Mutating an antibody Fv against a glutaredoxin family protein

The target is a glutaredoxin family protein from Planctomycetia.

Target sequence: MNVVIYTRNGCHLCEDAEALVRAHGLTPRMVDVDADAALCEQFNTCVPVVEIDGKIRFRGRVEPVLLRRLLQASGR

Starting Fv, with heavy and light chains each numbered sequentially: VH: QVQLVQSGAEVKKPGSSVKVSCKASGGTYSMDFSSWVRQAPGQGLEYLGYIAPGLDIENYNEKFKGRVTITADKSTSTAYMELSSLRSEDTAVYYCARELFDTFNSDDDTMVWGQGTMVTVSS VL: DVVMTQSPLSLPVTLGQPASISCRSSQSLVYIYGSDFLNWFQQRPGQSPRRLIYKASNRDSGVPDRFSGSGSGTDFTLKISRVEAEDVGVYYCMQDLQLSWTFGQGTKLEIK

Modelled complex:
Amino acid sequence: MNVVIYTRNGCHLCEDAEALVRAHGLTPRMVDVDADAALCEQFNTCVPVVEIDGKIRFRGRVEPVLLRRLLQASGR
Amino acid sequence: QVQLVQSGAEVKKPGSSVKVSCKASGGTYSMDFSSWVRQAPGQGLEYLGYIAPGLDIENYNEKFKGRVTITADKSTSTAYMELSSLRSEDTAVYYCARELFDTFNSDDDTMVWGQGTMVTVSS
Amino acid sequence: DVVMTQSPLSLPVTLGQPASISCRSSQSLVYIYGSDFLNWFQQRPGQSPRRLIYKASNRDSGVPDRFSGSGSGTDFTLKISRVEAEDVGVYYCMQDLQLSWTFGQGTKLEIK
């Protein structure tokens, strides 16, 4: 399972999303949207963005209940 | 405020199918999670399944797997539950419920229920 | 399946007095960060269910503060500090940790 978290410096929700994903035994790739003008434009003001296996699954706060359900539906 | 309106009561023969709709109106939300629960006369609540189109997931109670199908139409904000091969013990009120998550304001998650749809299965 | 067992199943209470409903699960409902995936619902006569409590102790929006949830692991309690006439109905616990979510049998609260 390939997890990417689009993040920004000083984003507490992004830190929470990272911690939650790691607590499930997954290693997310962290991508700073402010280091890339195209990403900054693409995601506008809405971080975190969590992409799983090439598809955006969450925008903003990642609810523990919803991540649990998604991972269970994926057989994890 | 979000409101859920379900389709009207139905009387069905054994062996047929029923499809209940649940339309959401009002409110704005970043994530929507639709579930279905039934209640036979004088009995408790029984979970049927859910769909979350935004997460591209669905699940069905194993007791009903093979007979229940849950779908959603985003363009009309409507979820559907179809139960096939109906039996008299499927006579119940069928409820839809939606968990609505506001991913920008972490404390505003809410759950809303439809009014229920009576499905009567009789020969 | 996770079996949810409520006690008592019938609860007559005098107006203004406290009420307490117990729920026990056959498996631990504790999840990451110590959250318990245990919910409480109220169903007033002739009405749809309404969620009162999620994650064992968090009140849903618009739920009066006389309702509180507590417990962890396998043992959970819903308390009403002072029962009002509008609190009559059936109360259900429910787990949403496992995909085949399950409800308790219900506790019928009545004013005696």

Nothing here rests on measurement: every structure and every outcome is a prediction.

Problem: How would binding shift if the starting design, the first parent, took on heavy F33M/L55I?

Solution: It would likely weaken, so the parent stays. Both new side chains keep their predecessors' target partners, but heavy Glu99 loses its salt bridge to target Arg69, and heavy Thr103 its hydrogen bond to the backbone of target Arg59. Reshaped hydrophobic groups may unsettle polar contacts elsewhere.

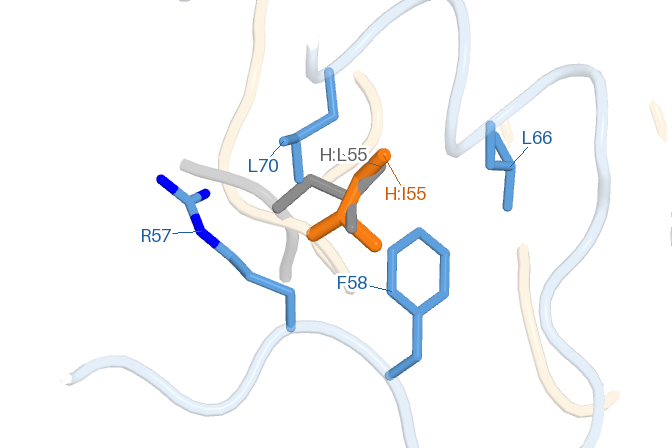
Heavy L55I, old side chain gray and new one orange, with target Arg57, Phe58, Leu66 and Leu70 in blue. Only one of the repeated predictions is pictured each time, with dashes for its possible hydrogen bonds; the discussion ignores those that don't recur across predictions.

Problem: In which direction does light Y31R/Q98K shift predicted affinity?

Solution: Downward, and both mutations are discarded. In the parent, light Tyr31 hydrogen-bonds to target His24 and lies against target Arg68, which light Gln98 grazes. The variant cannot be placed reliably, so repulsion between the added positive charges and that arginine is only a guess.

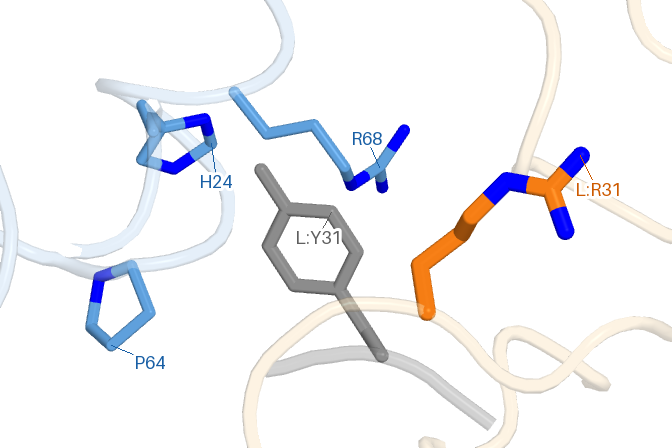
Light Y31R with target His24, Pro64 and Arg68.

Problem: Can the light Y31A variant out-bind the parent?

Solution: No, it is predicted to fall short. Alanine gives up the tyrosine's contacts with target His24 and Arg68. A new backbone hydrogen bond between light Asp96 and target Arg68 apparently does not compensate.

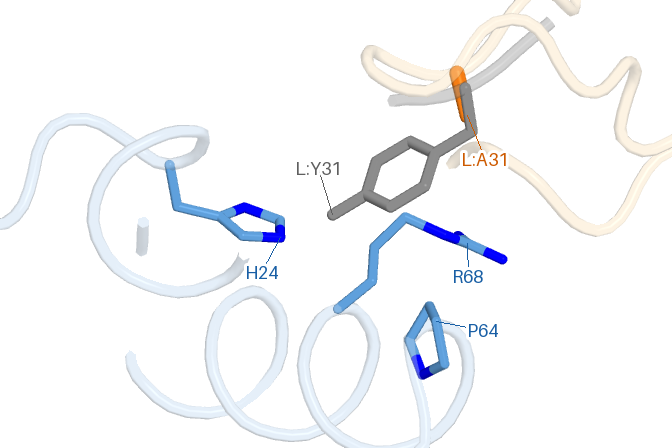
Light Y31A with target His24, Pro64 and Arg68.

Problem: Can heavy F101Y with light F37Y be regarded as beneficial for engaging the target?

Solution: Yes, the pair is predicted to help, and this variant becomes the parent. Light Tyr37 hydrogen-bonds to target Glu63 and retains target Val65 from its former packing partners. Heavy Tyr101 stays on target Leu66 but leaves Glu63, and heavy Asp109 no longer crowds that glutamate. Offering the acid a hydrogen-bond donor in place of a like charge plausibly helps, though neither mutation is tested alone.

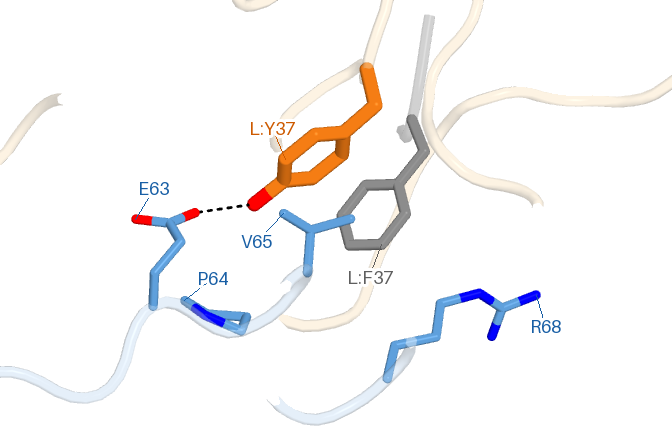
Light F37Y with target Glu63, Pro64, Val65 and Arg68.

Problem: Following heavy Y101S/T103R and light L99H, how does the binder compare with the parent?

Solution: It is expected to bind far worse and is dropped. In the parent, heavy Tyr101 covers target Leu66, heavy Thr103 bonds to the backbone of target Arg59 and Arg61, and light Leu99 touches target Arg69 and Gln72. The variant has no dependable structure to show which loss matters most.

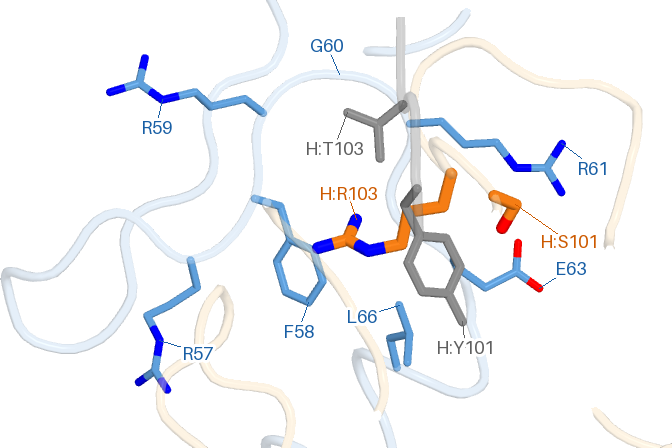
Heavy Y101S/T103R with target Arg57 through Arg61, Glu63 and Leu66.

Problem: How would binding shift with heavy L55Q/I57W/Y101L?

Solution: It would probably weaken, leaving the parent in place. Heavy Gln55 abandons the leucine's contacts with target Arg57, Phe58 and Leu70, while heavy Trp57 meets the same residues as isoleucine does. Heavy Leu101 gains target Phe58 and a backbone bond to target Arg59, but heavy Thr103 lets go of target Gly60 and Arg61. Putting a polar amide on a hydrophobic patch is one likely cost.

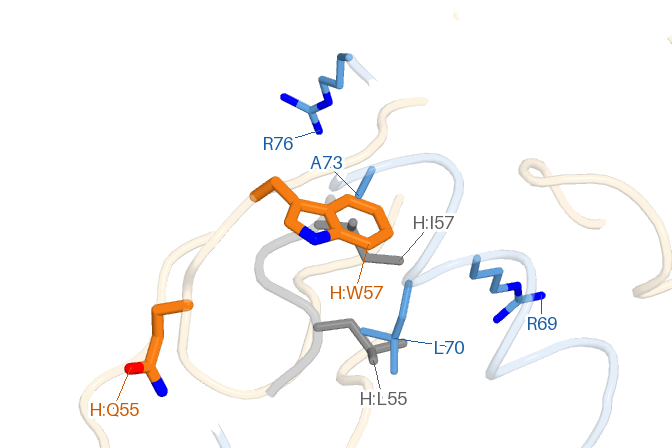
Heavy L55Q/I57W, the old binder laid onto the new pose, with target Arg69, Leu70, Ala73 and Arg76.

Problem: Can heavy M31I with light I32V out-bind the parent?

Solution: No, the prediction is roughly a tie, and the parent is retained. Heavy Ile31 keeps target Phe58 and adds Leu66, while the smaller light Val32 still reaches target Leu20 and Pro64. These conservative hydrophobic exchanges seem tolerated together.

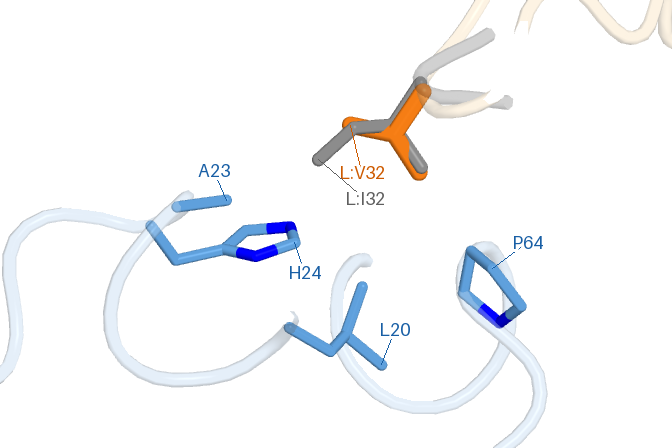
Light I32V with target Leu20, Ala23, His24 and Pro64.

Problem: Which way does heavy M31I/D107K with light Y31D move affinity?

Solution: Upward; affinity likely rises, and all three mutations enter the parent. Light Asp31 trades the tyrosine's packing and its hydrogen bond to target His24 for a salt bridge with target Arg68. Since alanine here fares poorly, the acid may supply a replacement interaction that alanine cannot. Credit is uncertain, however: heavy Ile31 also shifts from target Phe58 to Leu66, and heavy Lys107 brushes target Glu63 while giving up a backbone bond to target Arg61.

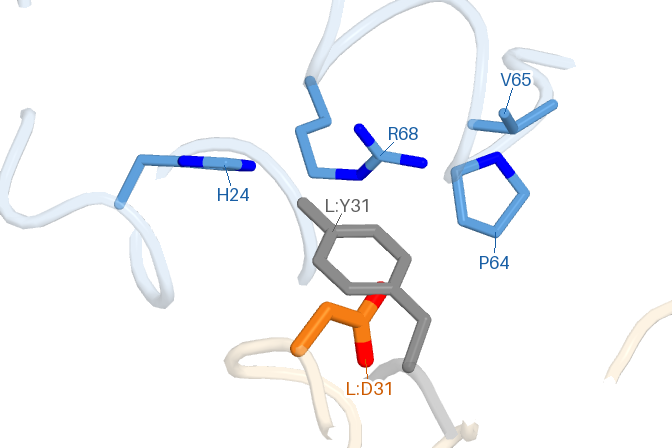
Light Y31D with target His24, Pro64, Val65 and Arg68.

Problem: Is light D60A/D96P beneficial for engaging the target?

Solution: No, it is computed to be detrimental and is not kept. Light position 60 has no lasting target contact in either form. Light Pro96 makes a backbone bond to target Arg69 but forfeits the aspartate's salt bridge there and its backbone bond to target Arg68. Heavy Leu55 also slips off target Leu66 and Leu70, so the cost may be spread out.

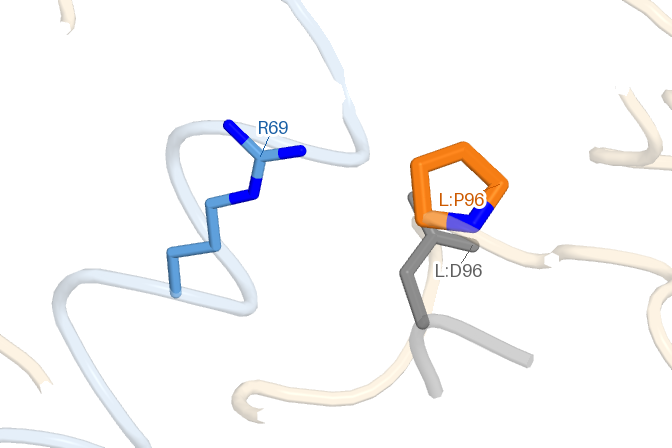
Light D96P with target Arg69.

Problem: Following light I32V/S100P, how does the binder compare with the parent?

Solution: It is predicted to bind better, and both mutations carry forward. The contacts do not explain why: light Val32 touches target Ala23 and His24 as before, and light position 100 still has no stable target partner. Because the earlier step containing light I32V ties, stiffening of CDR-L3 by proline is a possible, unproven cause.

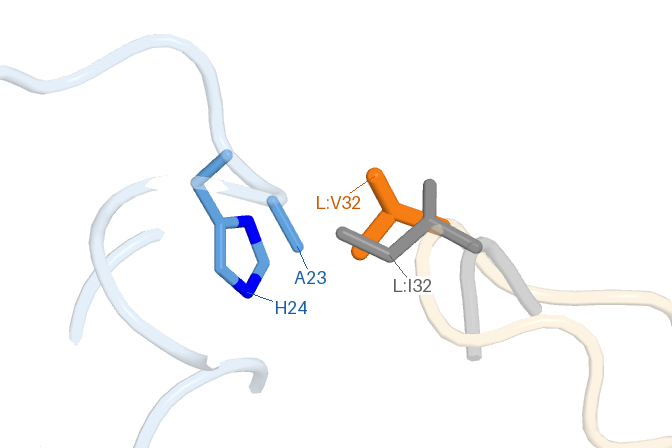
Light I32V with target Ala23 and His24.

Problem: How would binding shift if the parent took on heavy F33W and light Y33F?

Solution: It would likely weaken sharply, so the parent stands. Heavy Trp33 still meets target Leu66 and Arg69. Light Phe33, lacking the hydroxyl, loses both hydrogen bonds and packing with target His24 and Pro64, and the salt bridge from light Asp31 to target Arg68 disappears. The missing hydroxyl, the bulkier tryptophan or both could be responsible.

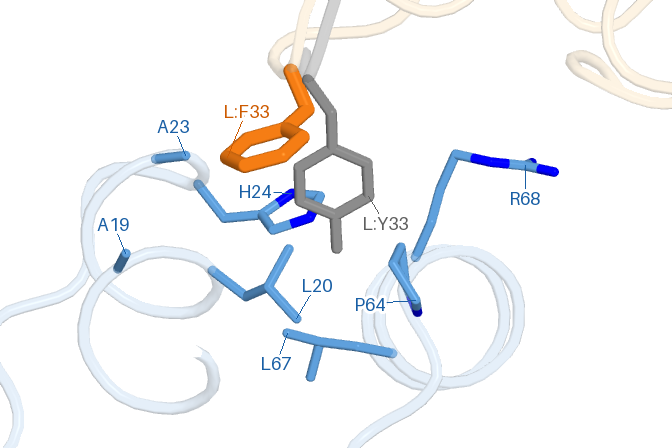
Light Y33F with target Leu20, Ala23, His24, Pro64 and their neighbours.

Problem: In which direction does heavy I31G with light V32I/Y33D shift affinity?

Solution: Downward; affinity likely drops, and the variant is set aside. Heavy Gly31 has no side chain to cover target Leu66. Light Asp33 retains only target Pro64 from the tyrosine's broad footprint, while light Ile32 keeps the valine's contacts. Heavy Thr103 also loses its bond to target Arg59. Reduced hydrophobic coverage probably contributes.

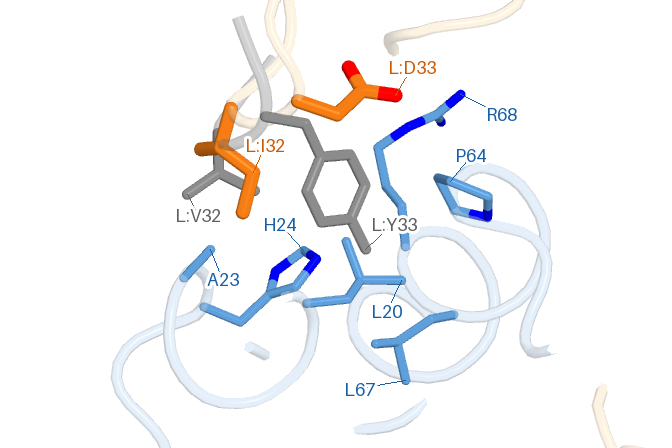
Light V32I/Y33D with target Leu20, Ala23, His24, Pro64, Leu67 and Arg68.

Problem: Can the heavy D102N variant out-bind the parent?

Solution: Yes, it is predicted to, and it becomes the parent. The aspartate has no steady partner, whereas heavy Asn102 makes a backbone hydrogen bond to target Arg61. Heavy Asp109 gains a salt bridge to that arginine, despite again sitting near target Glu63, and heavy Ile31 picks up target Phe58. Removing a charge from the acidic CDR-H3 may let the loop settle more favorably.

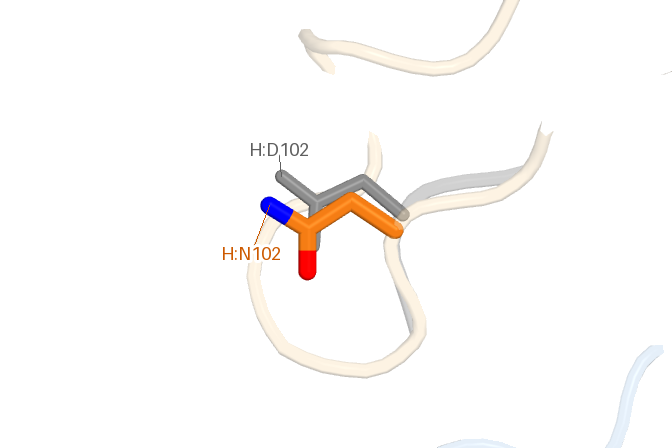
Heavy D102N, with no target residue near enough to be drawn.

Problem: Can light Y33D/D96P be regarded as beneficial?

Solution: No, its predicted effect is about neutral, and the parent stays. Light Asp33 only skims target Leu20 and Pro64, losing the tyrosine's bond to target His24. Light Pro96 gives up the aspartate's bonds to target Arg68 and Arg69. These losses do not account for a tie, especially as each mutation appears in an earlier unfavorable step.

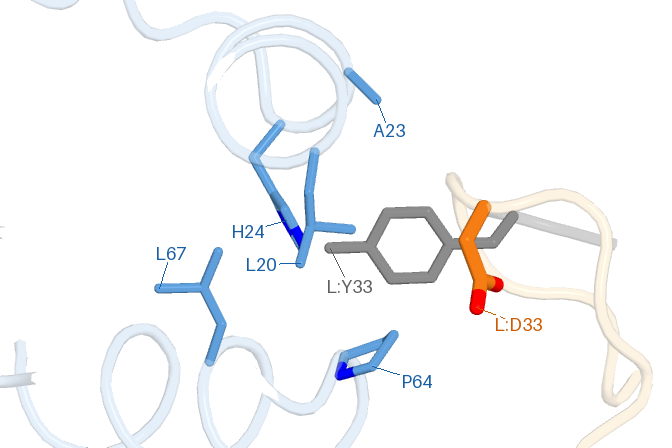
Light Y33D with target Leu20, Ala23, His24, Pro64 and Leu67.

Problem: Following heavy T103L/S106W, how does the binder compare with the parent?

Solution: Its modelled binding is far worse, and the pair is rejected. Heavy Trp106 rests against target Arg61, which the serine hardly reaches. But heavy Leu103 loses the threonine's bonds to the backbone of target Arg59 and Arg61, and heavy Asn102 and Phe104 lose contacts too. Larger side chains probably pry CDR-H3 away from this stretch.

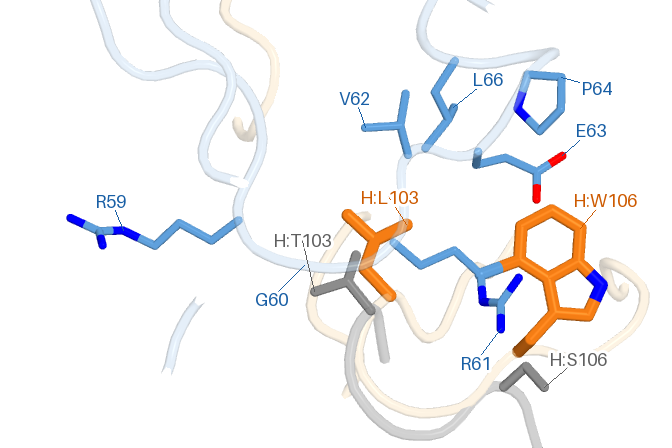
Heavy T103L/S106W with target Arg59 through Pro64 and Leu66.

The best design overall carries heavy M31I/F101Y/D102N/D107K and light Y31D/I32V/F37Y/S100P. It is predicted to bind far better than the start, with a confidently modelled interface.

Final sequence: VH: QVQLVQSGAEVKKPGSSVKVSCKASGGTYSIDFSSWVRQAPGQGLEYLGYIAPGLDIENYNEKFKGRVTITADKSTSTAYMELSSLRSEDTAVYYCARELYNTFNSKDDTMVWGQGTMVTVSS VL: DVVMTQSPLSLPVTLGQPASISCRSSQSLVDVYGSDYLNWFQQRPGQSPRRLIYKASNRDSGVPDRFSGSGSGTDFTLKISRVEAEDVGVYYCMQDLQLPWTFGQGTKLEIK

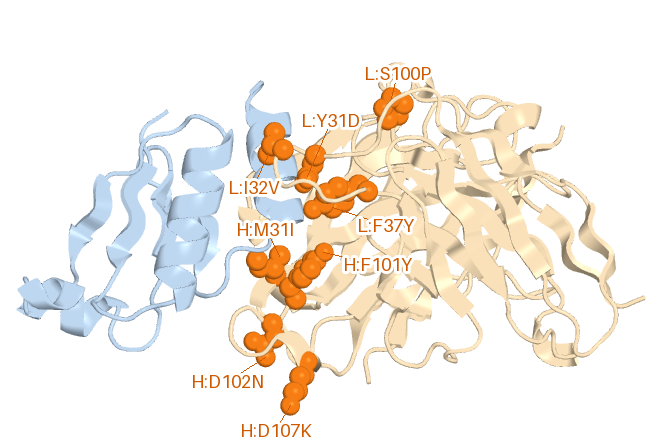
The final complex, target pale blue and binder pale orange, with side chains that differ from the start as orange spheres.

The predictions favor hydrophobic side chains over target Phe58, Leu66, Leu70 and Ala73, supplied by heavy Ile31, Leu55, Ile57 and Tyr101. They also favor acids facing the target's basic residues: heavy Asp56 at target Lys55, heavy Asp109 at target Arg61, and heavy Glu99 and light Asp96 at target Arg69, which heavy Phe33 and light Trp101 also flank. Along target Arg59 to Arg61, they prefer compact, neutral, polar residues, namely heavy Asn102 and Thr103.

On the light chain, Asp31, Val32, Tyr37 and Pro100 all arrive in favorable combinations, although the first one's salt bridge to target Arg68 and the tyrosine's bond to target Glu63 are absent from the final model. Light Tyr33 covers target Leu20, Ala23, His24 and Pro64, yet it and light Asp96 can be replaced together at little predicted cost, so neither appears indispensable.

The predictions argue against alanine at light 31. With less certainty, because the mutations come in groups, they disfavor added positive charge near target Arg68, lost hydrophobic coverage at heavy 31, 55 or 101, replacement of heavy Phe33, and especially a large side chain in place of heavy Thr103.